# Antibody Fv variants against a VapC family toxin

The target, a bacterial VapC family toxin from a type II toxin-antitoxin system: MNLLLDTHALIWFLEGDDSLSVAAKEHIENPENINFVSVATFWEIAIKVSLNKLTMQMALHDFKQTIWENGLEVLPISIEHALFVSQLPFHHRDPFDRILIAQATIDNMAIVSRDKAMQFYNVKTVW

The starting antibody Fv: VH: QVQLVQSGAEVKKPGSSVKVSCKASGGTFIRVHFHWVRQAPGQGLEWIGRISLVLGTTNYNQKFKGRATITADKSTSTAYMELSSLRSEDTAVYYCARRDLSLGKGLVYWGQGTLVTVSS VL: QIQLTQSPSSLSASVGDRVTITCSASSSINALYWYQQKPGKAPKAWIYYASRLVSGVPSRFSGSGSGTDYTLTISSLQPEDFATYYCQQHQDSIYTFGGGTKVEIK

This is the structural model for those sequences.
């Protein structure tokens, strides 16, 4: 199964924070699953760091290497992904969540997210 | 096999600082957190704080924020905890513990403990 | 910050007794951990995710619970089980230990 982690799920996984549900953690750690992190998540993290809303002591360019060392794959954003956002109903207004929904829909992935609003879209969710 | 070896016992005066080291051997240094936990004589376990070697973040028990500083040196596989403005009630055994996030089993690796005695 | 309250603080029991220790969280948590500590020794990880035994832990130990209420049970107490047991949680970047439960031989 291909899993797409939202930003909170990624940070909680990397930090070992139990705010990540046991079920989500077990899915991410299942060797039959492939875990993806969107380029959009890198962009959201960079914005949060620049606004002092997320503290991270490593240089942001080293963060990609950290993702790979933890067995996570980077998912690029295609033109198809970006244009698909226009078809999404406004259950979410957060552009970072909307592009994740588009990517998961186009690429047939399950989203790892605590956000129950994800359930209003035609995407599989894991939590 | 992962082993944690801590620096030796210390006797300190009130108002001074102490820095305890914890050297790790064996295992990988990926997805690892180092924790500091203390235990006063006859008392329970008290979490001081931790450093993440994944994101380089630190978190502290609010009780120790401003007095405790936790650092790590990846090149020597060593974690440190410094506690300033020591009082007699800081007399305790100070443990380092390592959490391997891939194992998911909590604080599995513990050092032998370092007795810090604060006496006037 | 989530508080953990253990009960009882101590108990005396005989070999072969069933022993139950409780841990209550001040708010709902997703996972709870148990540690065993013998005098003069560092704690040992014992139970993780409320109910899963760490490798090498005897099957007479079990854990249960969810949300705010958790238990550790020893089905038939053995001489080597005399120790202090601590519960622990780590949500929202903060680690909290319970006050401990000392198990003594009667």
């Amino acid at each position: 199964m291909n899993l797409l982690l939202d930003t909170h799920a990624l940070i909680w996984f990397l930090e070992g924070d139990d705010s990540l549900s046991v079920a989500a953690k077990e899915h991410i750690e299942n060797p039959e699953n492939i875990n993806f992190v969107s380029v959009a998540t890198f962009w959201e993290i960079a914005i949060k760091v620049s606004l002092n809303k997320l503290t991270m002591q490593m240089a942001l360019h080293d963060f990609k290497q950290t993702i790979w060392e933890n067995g996570l794959e980077v998912l690029p954003i295609s033109i198809e992904h970006a244009l698909f956002v226009s078809q999404l109903p406004f259950h979410h207004r957060d552009p970072f969540d909307r592009i994740l929904i588009a990517q998961a829909t186009i690429d047939n992935m399950a989203i790892v997210s605590r956000d129950k609003a994800m359930q209003f879209y035609n995407v599989k969710t894991v939590w | 096999q992962v082993q944690l070896v801590q620096s030796g016992a210390e006797v300190k005066k009130p108002g001074s600082s102490v820095k305890v080291s914890c050297k790790a051997s064996g295992g990988t240094f990926i997805r690892v957190h180092f924790h500091w936990v203390r235990q006063a004589p006859g008392q329970g376990l008290e979490w001081i704080g931790r450093i993440s070697l994944v994101l380089g973040t630190t978190n502290y028990n609010q009780k120790f924020k401003g007095r405790a500083t936790i650092t790590a040196d990846k090149s020597t596989s060593t974690a440190y905890m410094e506690l300033s403005s020591l009082r007699s009630e800081d007399t305790a055994v100070y443990y380092c513990a390592r959490r391997d996030l891939s194992l998911g089993k909590g604080l599995v690796y513990w050092g032998q403990g370092t007795l810090v005695t604060v006496s006037s | 910050q989530i508080q953990l309250t253990q009960s009882p603080s101590s108990l005396s029991a005989s070999v072969g007794d069933r022993v139950t220790i409780t841990c209550s969280a001040s708010s709902s948590i997703n996972a709870l951990y148990w540690y065993q500590q013998k005098p003069g020794k560092a704690p040992k990880a014992w139970i993780y995710y409320a109910s899963r035994l760490v490798s090498g832990v005897p099957s007479r130990f079990s854990g249960s619970g969810s949300g705010t209420d958790y238990t550790l049970t020893i089905s038939s107490l053995q001489p080597e089980d005399f120790a202090t047991y601590y519960c622990q949680q780590h949500q929202d970047s903060i680690y909290t230990f319970g006050g401990g439960t000392k198990v003594e031989i009667k």

All structures and binding outcomes here were computed, and none was measured. Residues are numbered sequentially along each chain, and antibody residues are labelled heavy or light.

The site centred on target residues Phe13 to Ser19, where a helix ran into an acidic loop. The heavy chain met target Phe13, Leu14, Glu15 and Gly16, reaching also to Gln57, Phe63 and Asn70. The light chain covered target Asp17, Asp18 and Ser19, along with Val22, Lys25 and Glu26 on the next helix.

## Light p.His90Tyr

Light p.His90Tyr, in CDR-L3, was predicted to weaken binding greatly. The histidine had rested against target Asp18 and hydrogen-bonded to it, including backbone to backbone. The variant could not be placed reliably on the target, so crowding by the larger ring was only a possible explanation. Histidine stayed.

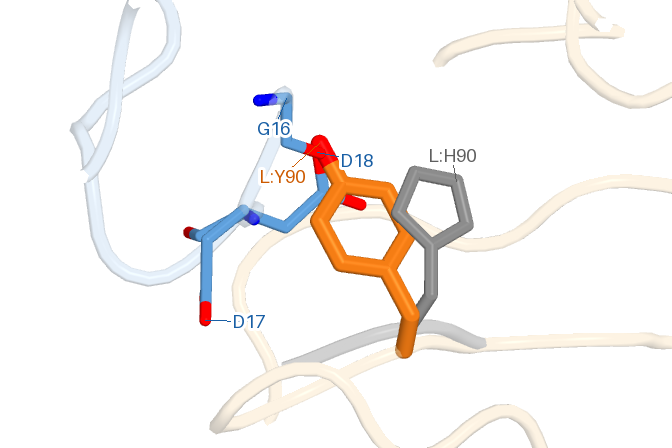
Light p.His90Tyr laid onto the earlier pose, with the old side chain gray, the new one orange and target Gly16, Asp17 and Asp18 blue. These views use one predicted model apiece and draw its polar contacts as dashes; a bond that most other predictions lack is treated as absent in the text.

## Heavy p.Ser52Ala

With heavy p.Ser52Ala, in CDR-H2, the antibody was predicted to bind more weakly. Serine had only grazed target Glu15, and the alanine variant gave no dependable binding geometry. A hydroxyl may suit the neighbourhood of that carboxylate, though so faint a contact explained little. The change was dropped.

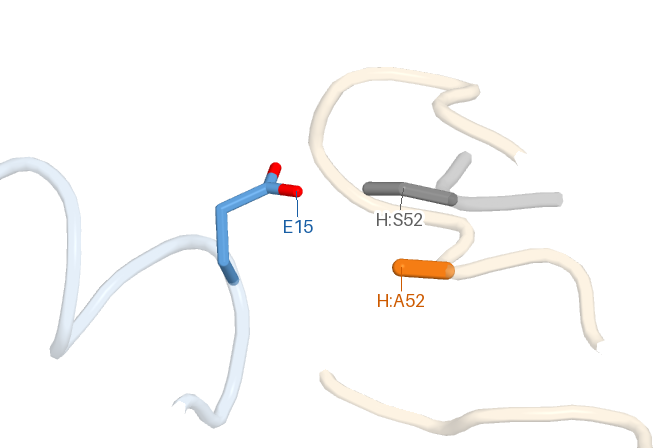
Heavy p.Ser52Ala beside target Glu15.

## Light p.Arg52Ala

Light p.Arg52Ala, in CDR-L2, left predicted binding about the same. Arginine had formed a salt bridge with target Glu26, whereas alanine made no lasting contact. The bridge probably contributed little, as is common where water competes for the charges. The starting design was retained.

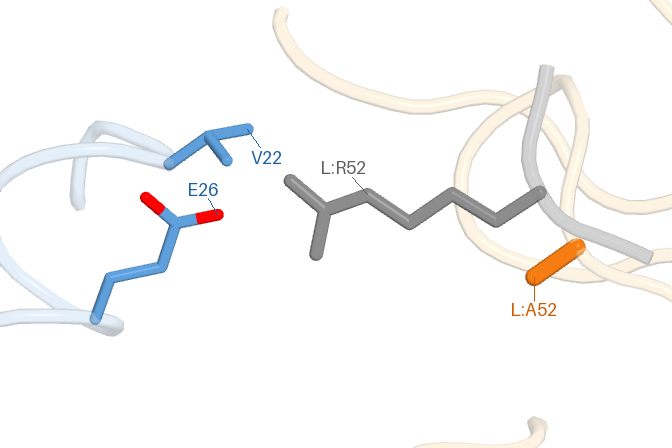
Light p.Arg52Ala with target Val22 and Glu26.

## Light p.Tyr33Ala

The CDR-L1 variant light p.Tyr33Ala was expected to bind about as well as the starting design. It gave up tyrosine's hydrogen bond and close contact with target Asp18. Perhaps in compensation, light His90 gained a hydrogen bond to the target Gly16 backbone and a contact with target Asp17. Alanine was not carried forward.

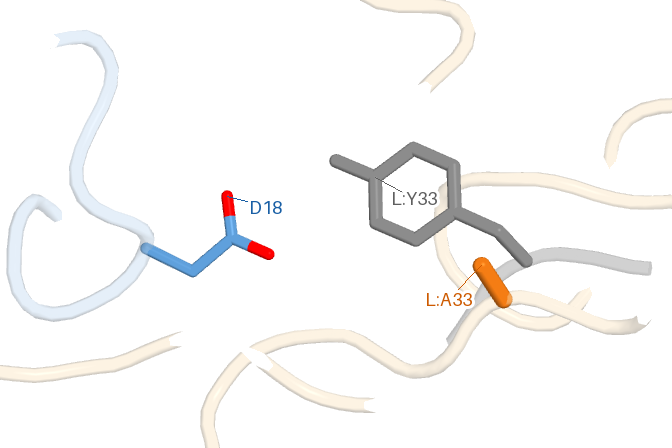
Light p.Tyr33Ala beside target Asp18.

## Light p.His90Asn

Light p.His90Asn was predicted to strengthen binding, giving a new best design so far. Asparagine stayed against target Asp18 and kept the backbone pairing, while its other hydrogen bond now went to that residue's backbone. Elsewhere, heavy Leu101 shifted from target Glu15 and Gly16 to Leu14, and light Tyr49 lost its hydrogen bond to target Lys25. Taken with the tyrosine result, this suggested that a compact polar side chain fitted the target loop better than a ring.

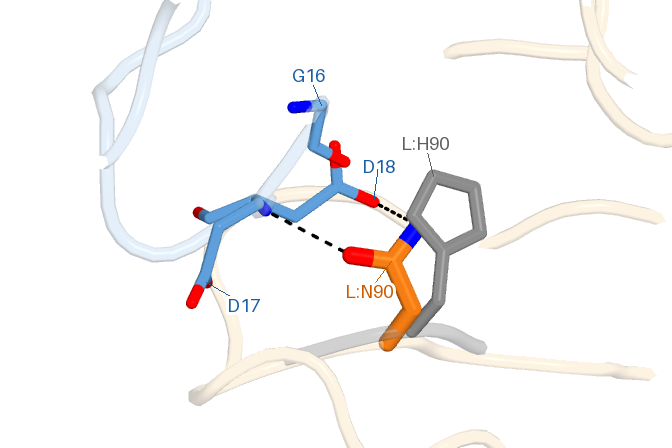
Light p.His90Asn with target Gly16, Asp17 and Asp18.

## Light p.Asp92Gly

Adding light p.Asp92Gly, in CDR-L3, was predicted to improve binding over the best design so far, and the change was kept. Aspartate had hydrogen-bonded to target Ser19 but placed a negative charge near target Asp17. Glycine preserved the backbone hydrogen bonds to both residues. Relief from repulsion probably outweighed the lost side-chain bond, although glycine's flexibility may also have helped.

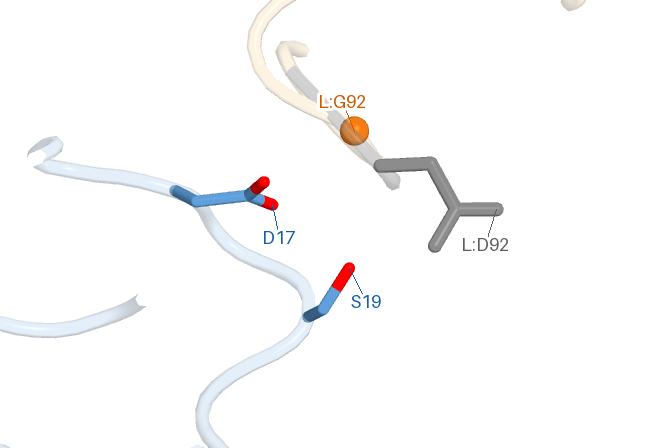
Light p.Asp92Gly with target Asp17 and Ser19.

## Light p.Tyr33Glu

Light p.Tyr33Glu was expected to make a weaker binder than the best design so far. Tyrosine's hydrogen bond and packing with target Asp18 gave way to a carboxylate close to that acid, a likely source of repulsion. Heavy Arg99 also lost its hydrogen bond to the target Gly16 backbone. Tyrosine stayed.

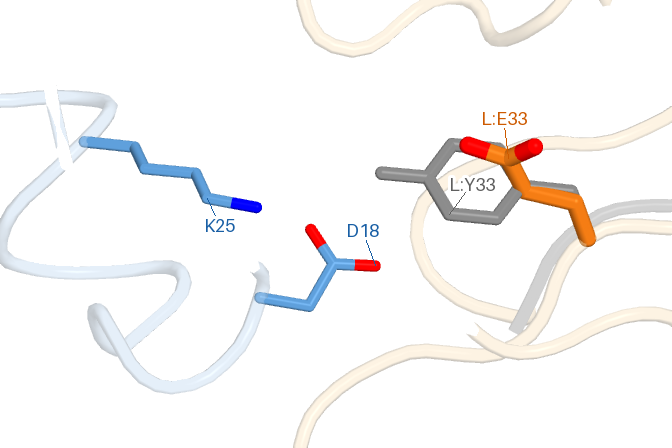
Light p.Tyr33Glu with target Asp18 and Lys25.

## Heavy p.Lys105Thr

With heavy p.Lys105Thr, in CDR-H3, the antibody was predicted to bind more tightly and became the best design so far. Lysine had made no persistent contact, but threonine settled against target Gly16 and Asp18 and hydrogen-bonded to the latter. Its short, hydroxyl-bearing side chain apparently suited the acidic loop better than a long, flexible cation.

Heavy Ser52 also gained a hydrogen bond to target Glu15, and heavy Arg31 shifted its packing from target Asn70 toward Phe13 and Leu14. Heavy Leu55 lost contact with target Leu14, and heavy Arg99 lost its bond to the target Gly16 backbone.

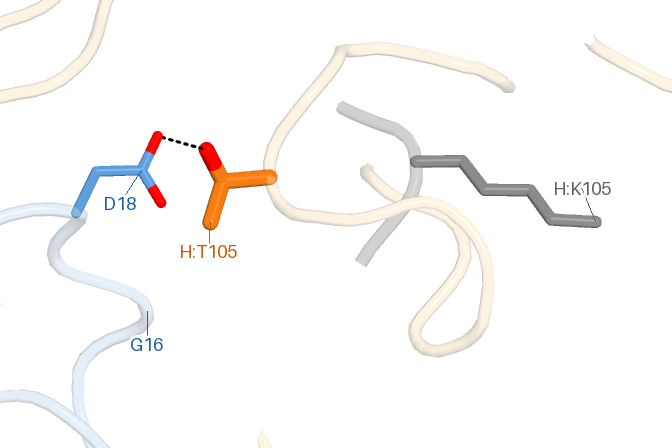
Heavy p.Lys105Thr with target Gly16 and Asp18, the old binder laid onto the new pose.

## Heavy p.Val108Gly

Heavy p.Val108Gly, also in CDR-H3, was predicted to impair binding and was set aside. Neither residue consistently touched the target. Even so, heavy Arg31 lost its contact with target Leu14 and its hydrogen bond to target Asn70, and heavy His33 lost its bond to the target Glu15 backbone. Valine may have supported a loop shape that the more flexible glycine could not hold.

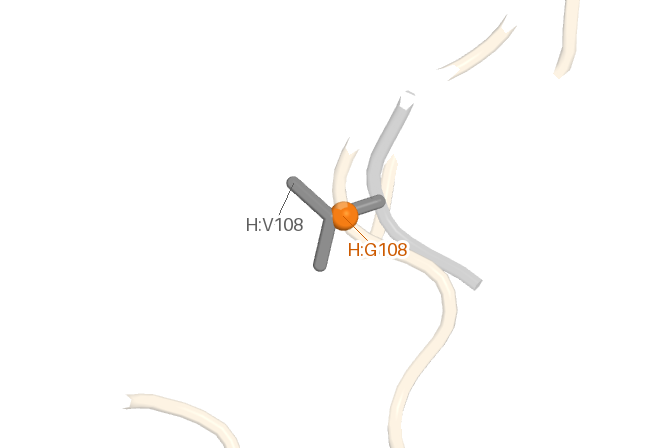
Heavy p.Val108Gly, with no target residue near enough to be drawn.

## Heavy p.His33Val

The CDR-H1 variant heavy p.His33Val was expected to be a much weaker binder. Histidine had lain against target Glu15 and hydrogen-bonded to its backbone, while the shorter, nonpolar valine scarcely reached it. Heavy Thr105 also lost its contact with target Gly16 and its bond to target Asp18. New contacts, including a salt bridge from heavy Arg99 to target Asp18, apparently could not compensate. Histidine was retained.

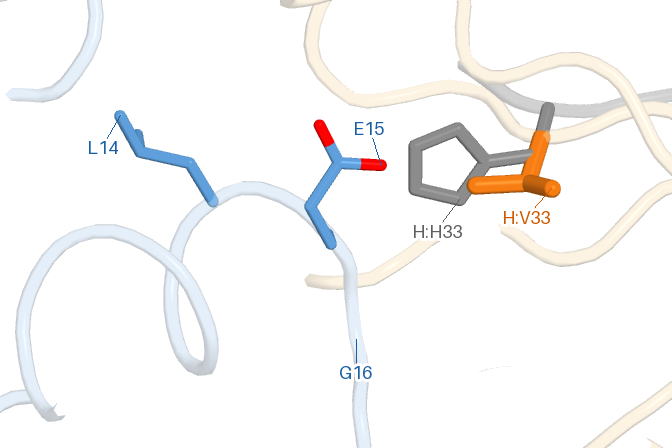
Heavy p.His33Val with target Leu14, Glu15 and Gly16.

## Heavy p.Arg31Ser

Heavy p.Arg31Ser, in the same loop, was predicted to weaken binding sharply. Arginine had stretched across target Phe13 and Leu14 and hydrogen-bonded to target Asn70. Serine merely brushed Asn70, and heavy His33 lost its bond to the target Glu15 backbone. Despite contacts gained elsewhere, the position seemed to need a long side chain with a polar tip. Arginine stayed.

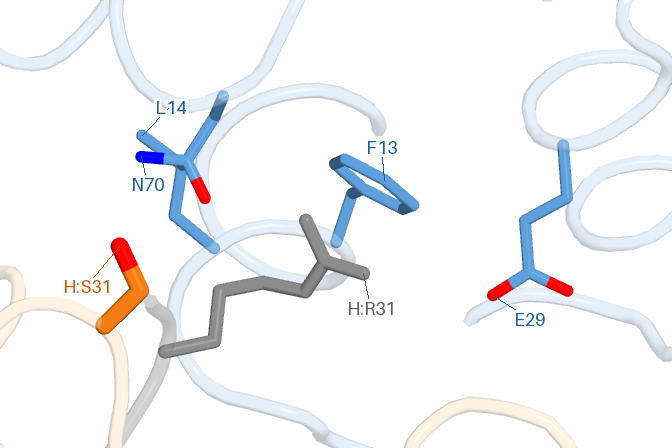
Heavy p.Arg31Ser with target Phe13, Leu14, Glu29 and Asn70.

## Heavy p.Thr105Gln

The heavy p.Thr105Gln variant was predicted to bind more weakly than the best design so far. Glutamine maintained none of threonine's contacts with target Gly16 and Asp18, and heavy His33 and Ser52 lost their hydrogen bonds to target Glu15. Like lysine, glutamine can donate hydrogen bonds, so threonine's advantage probably lay in its compact shape. Threonine was kept.

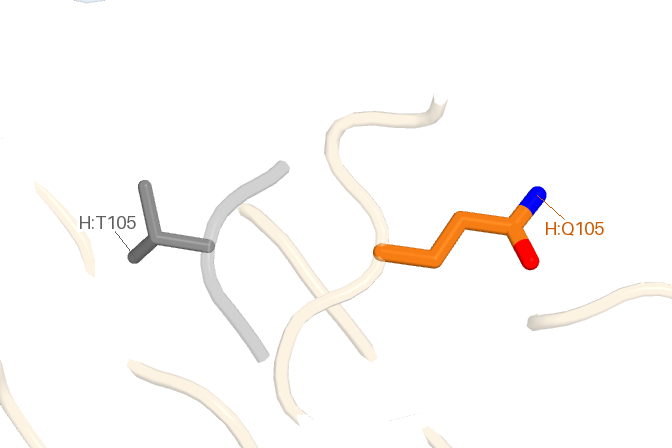
Heavy p.Thr105Gln, the old binder laid onto the new pose, with no target residue near enough to be drawn.

## Light p.Tyr33Glu alongside heavy Thr105

Made in the design carrying heavy Thr105, light p.Tyr33Glu was predicted to impair binding severely and was not adopted. Tyrosine had still touched and hydrogen-bonded to target Asp18. This variant yielded no trustworthy arrangement of the complex, so repulsion from that acid could only be inferred from the earlier glutamate variant.

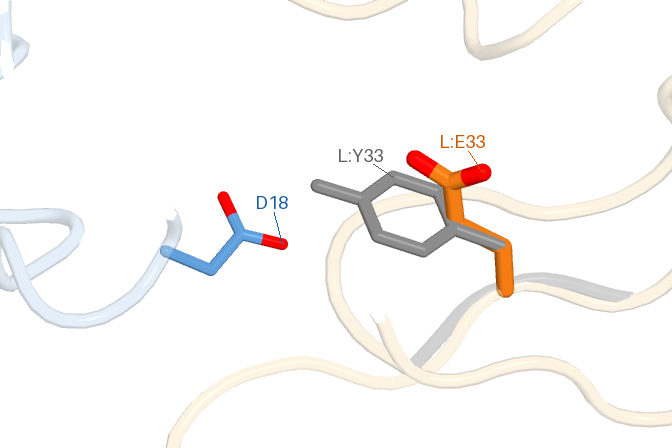
Light p.Tyr33Glu laid onto the earlier pose, beside target Asp18.

## Light p.Tyr33Lys

With light p.Tyr33Lys, the antibody was predicted to bind far more weakly, and the change was dropped. Lysine replaced tyrosine's contacts with a salt bridge to target Asp18. However, heavy Arg50 and Ser52 lost hydrogen bonds to target Glu15, and heavy Arg31 shifted from target Leu14 toward Asn70. Since alanine had been tolerated in the starting design, introducing either charge here may have cost more than removing the ring.

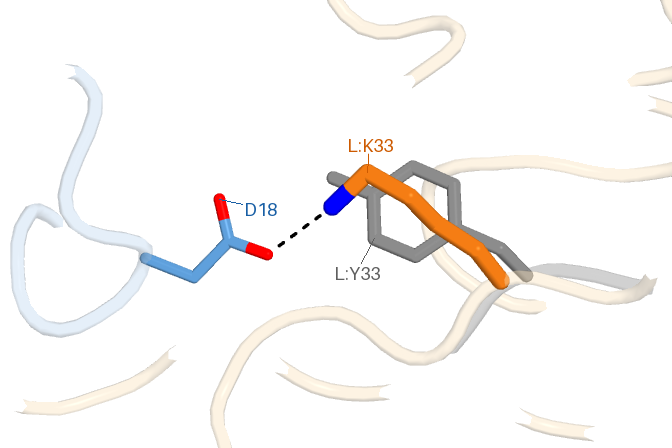
Light p.Tyr33Lys beside target Asp18.

## Light p.His90Asn/p.Asp92Gly with heavy p.Lys105Thr

The best design overall combined these three changes. It was predicted to bind far more tightly than the start, and its interface was modelled with confidence.

Its sequence: VH: QVQLVQSGAEVKKPGSSVKVSCKASGGTFIRVHFHWVRQAPGQGLEWIGRISLVLGTTNYNQKFKGRATITADKSTSTAYMELSSLRSEDTAVYYCARRDLSLGTGLVYWGQGTLVTVSS VL: QIQLTQSPSSLSASVGDRVTITCSASSSINALYWYQQKPGKAPKAWIYYASRLVSGVPSRFSGSGSGTDYTLTISSLQPEDFATYYCQQNQGSIYTFGGGTKVEIK

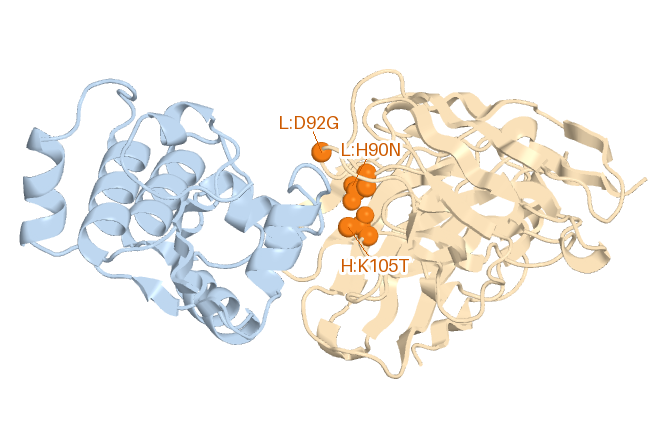
The whole final complex, with the target pale blue, the binder pale orange and the side chains that differ from the start as orange spheres.

## What the predictions favored for this target

The predictions favored compact, uncharged residues against the target's Gly16 to Ser19 loop: asparagine at light 90, glycine at light 92 and threonine at heavy 105. Along the preceding helix, they favored a long arginine at heavy 31 across target Phe13 and Leu14, with hydrogen-bonding heavy His33 and Ser52 at target Glu15. Heavy Val108 appeared to help indirectly. Heavy Arg50, Val54, Leu55 and Thr57 also lined the interface but were never varied.

The changes to avoid were a bulky ring at light 90, an acid at light 92, a charge of either sign at light 33, a long side chain at heavy 105, and smaller replacements at heavy 31, 33, 52 and 108. Salt bridges alone were a poor guide to predicted binding: the one to target Glu26 was dispensable, and new ones to target Asp18 appeared in variants expected to bind much more weakly. Close fit and well-placed hydrogen bonds around target Glu15 and Asp18 seemed to matter more.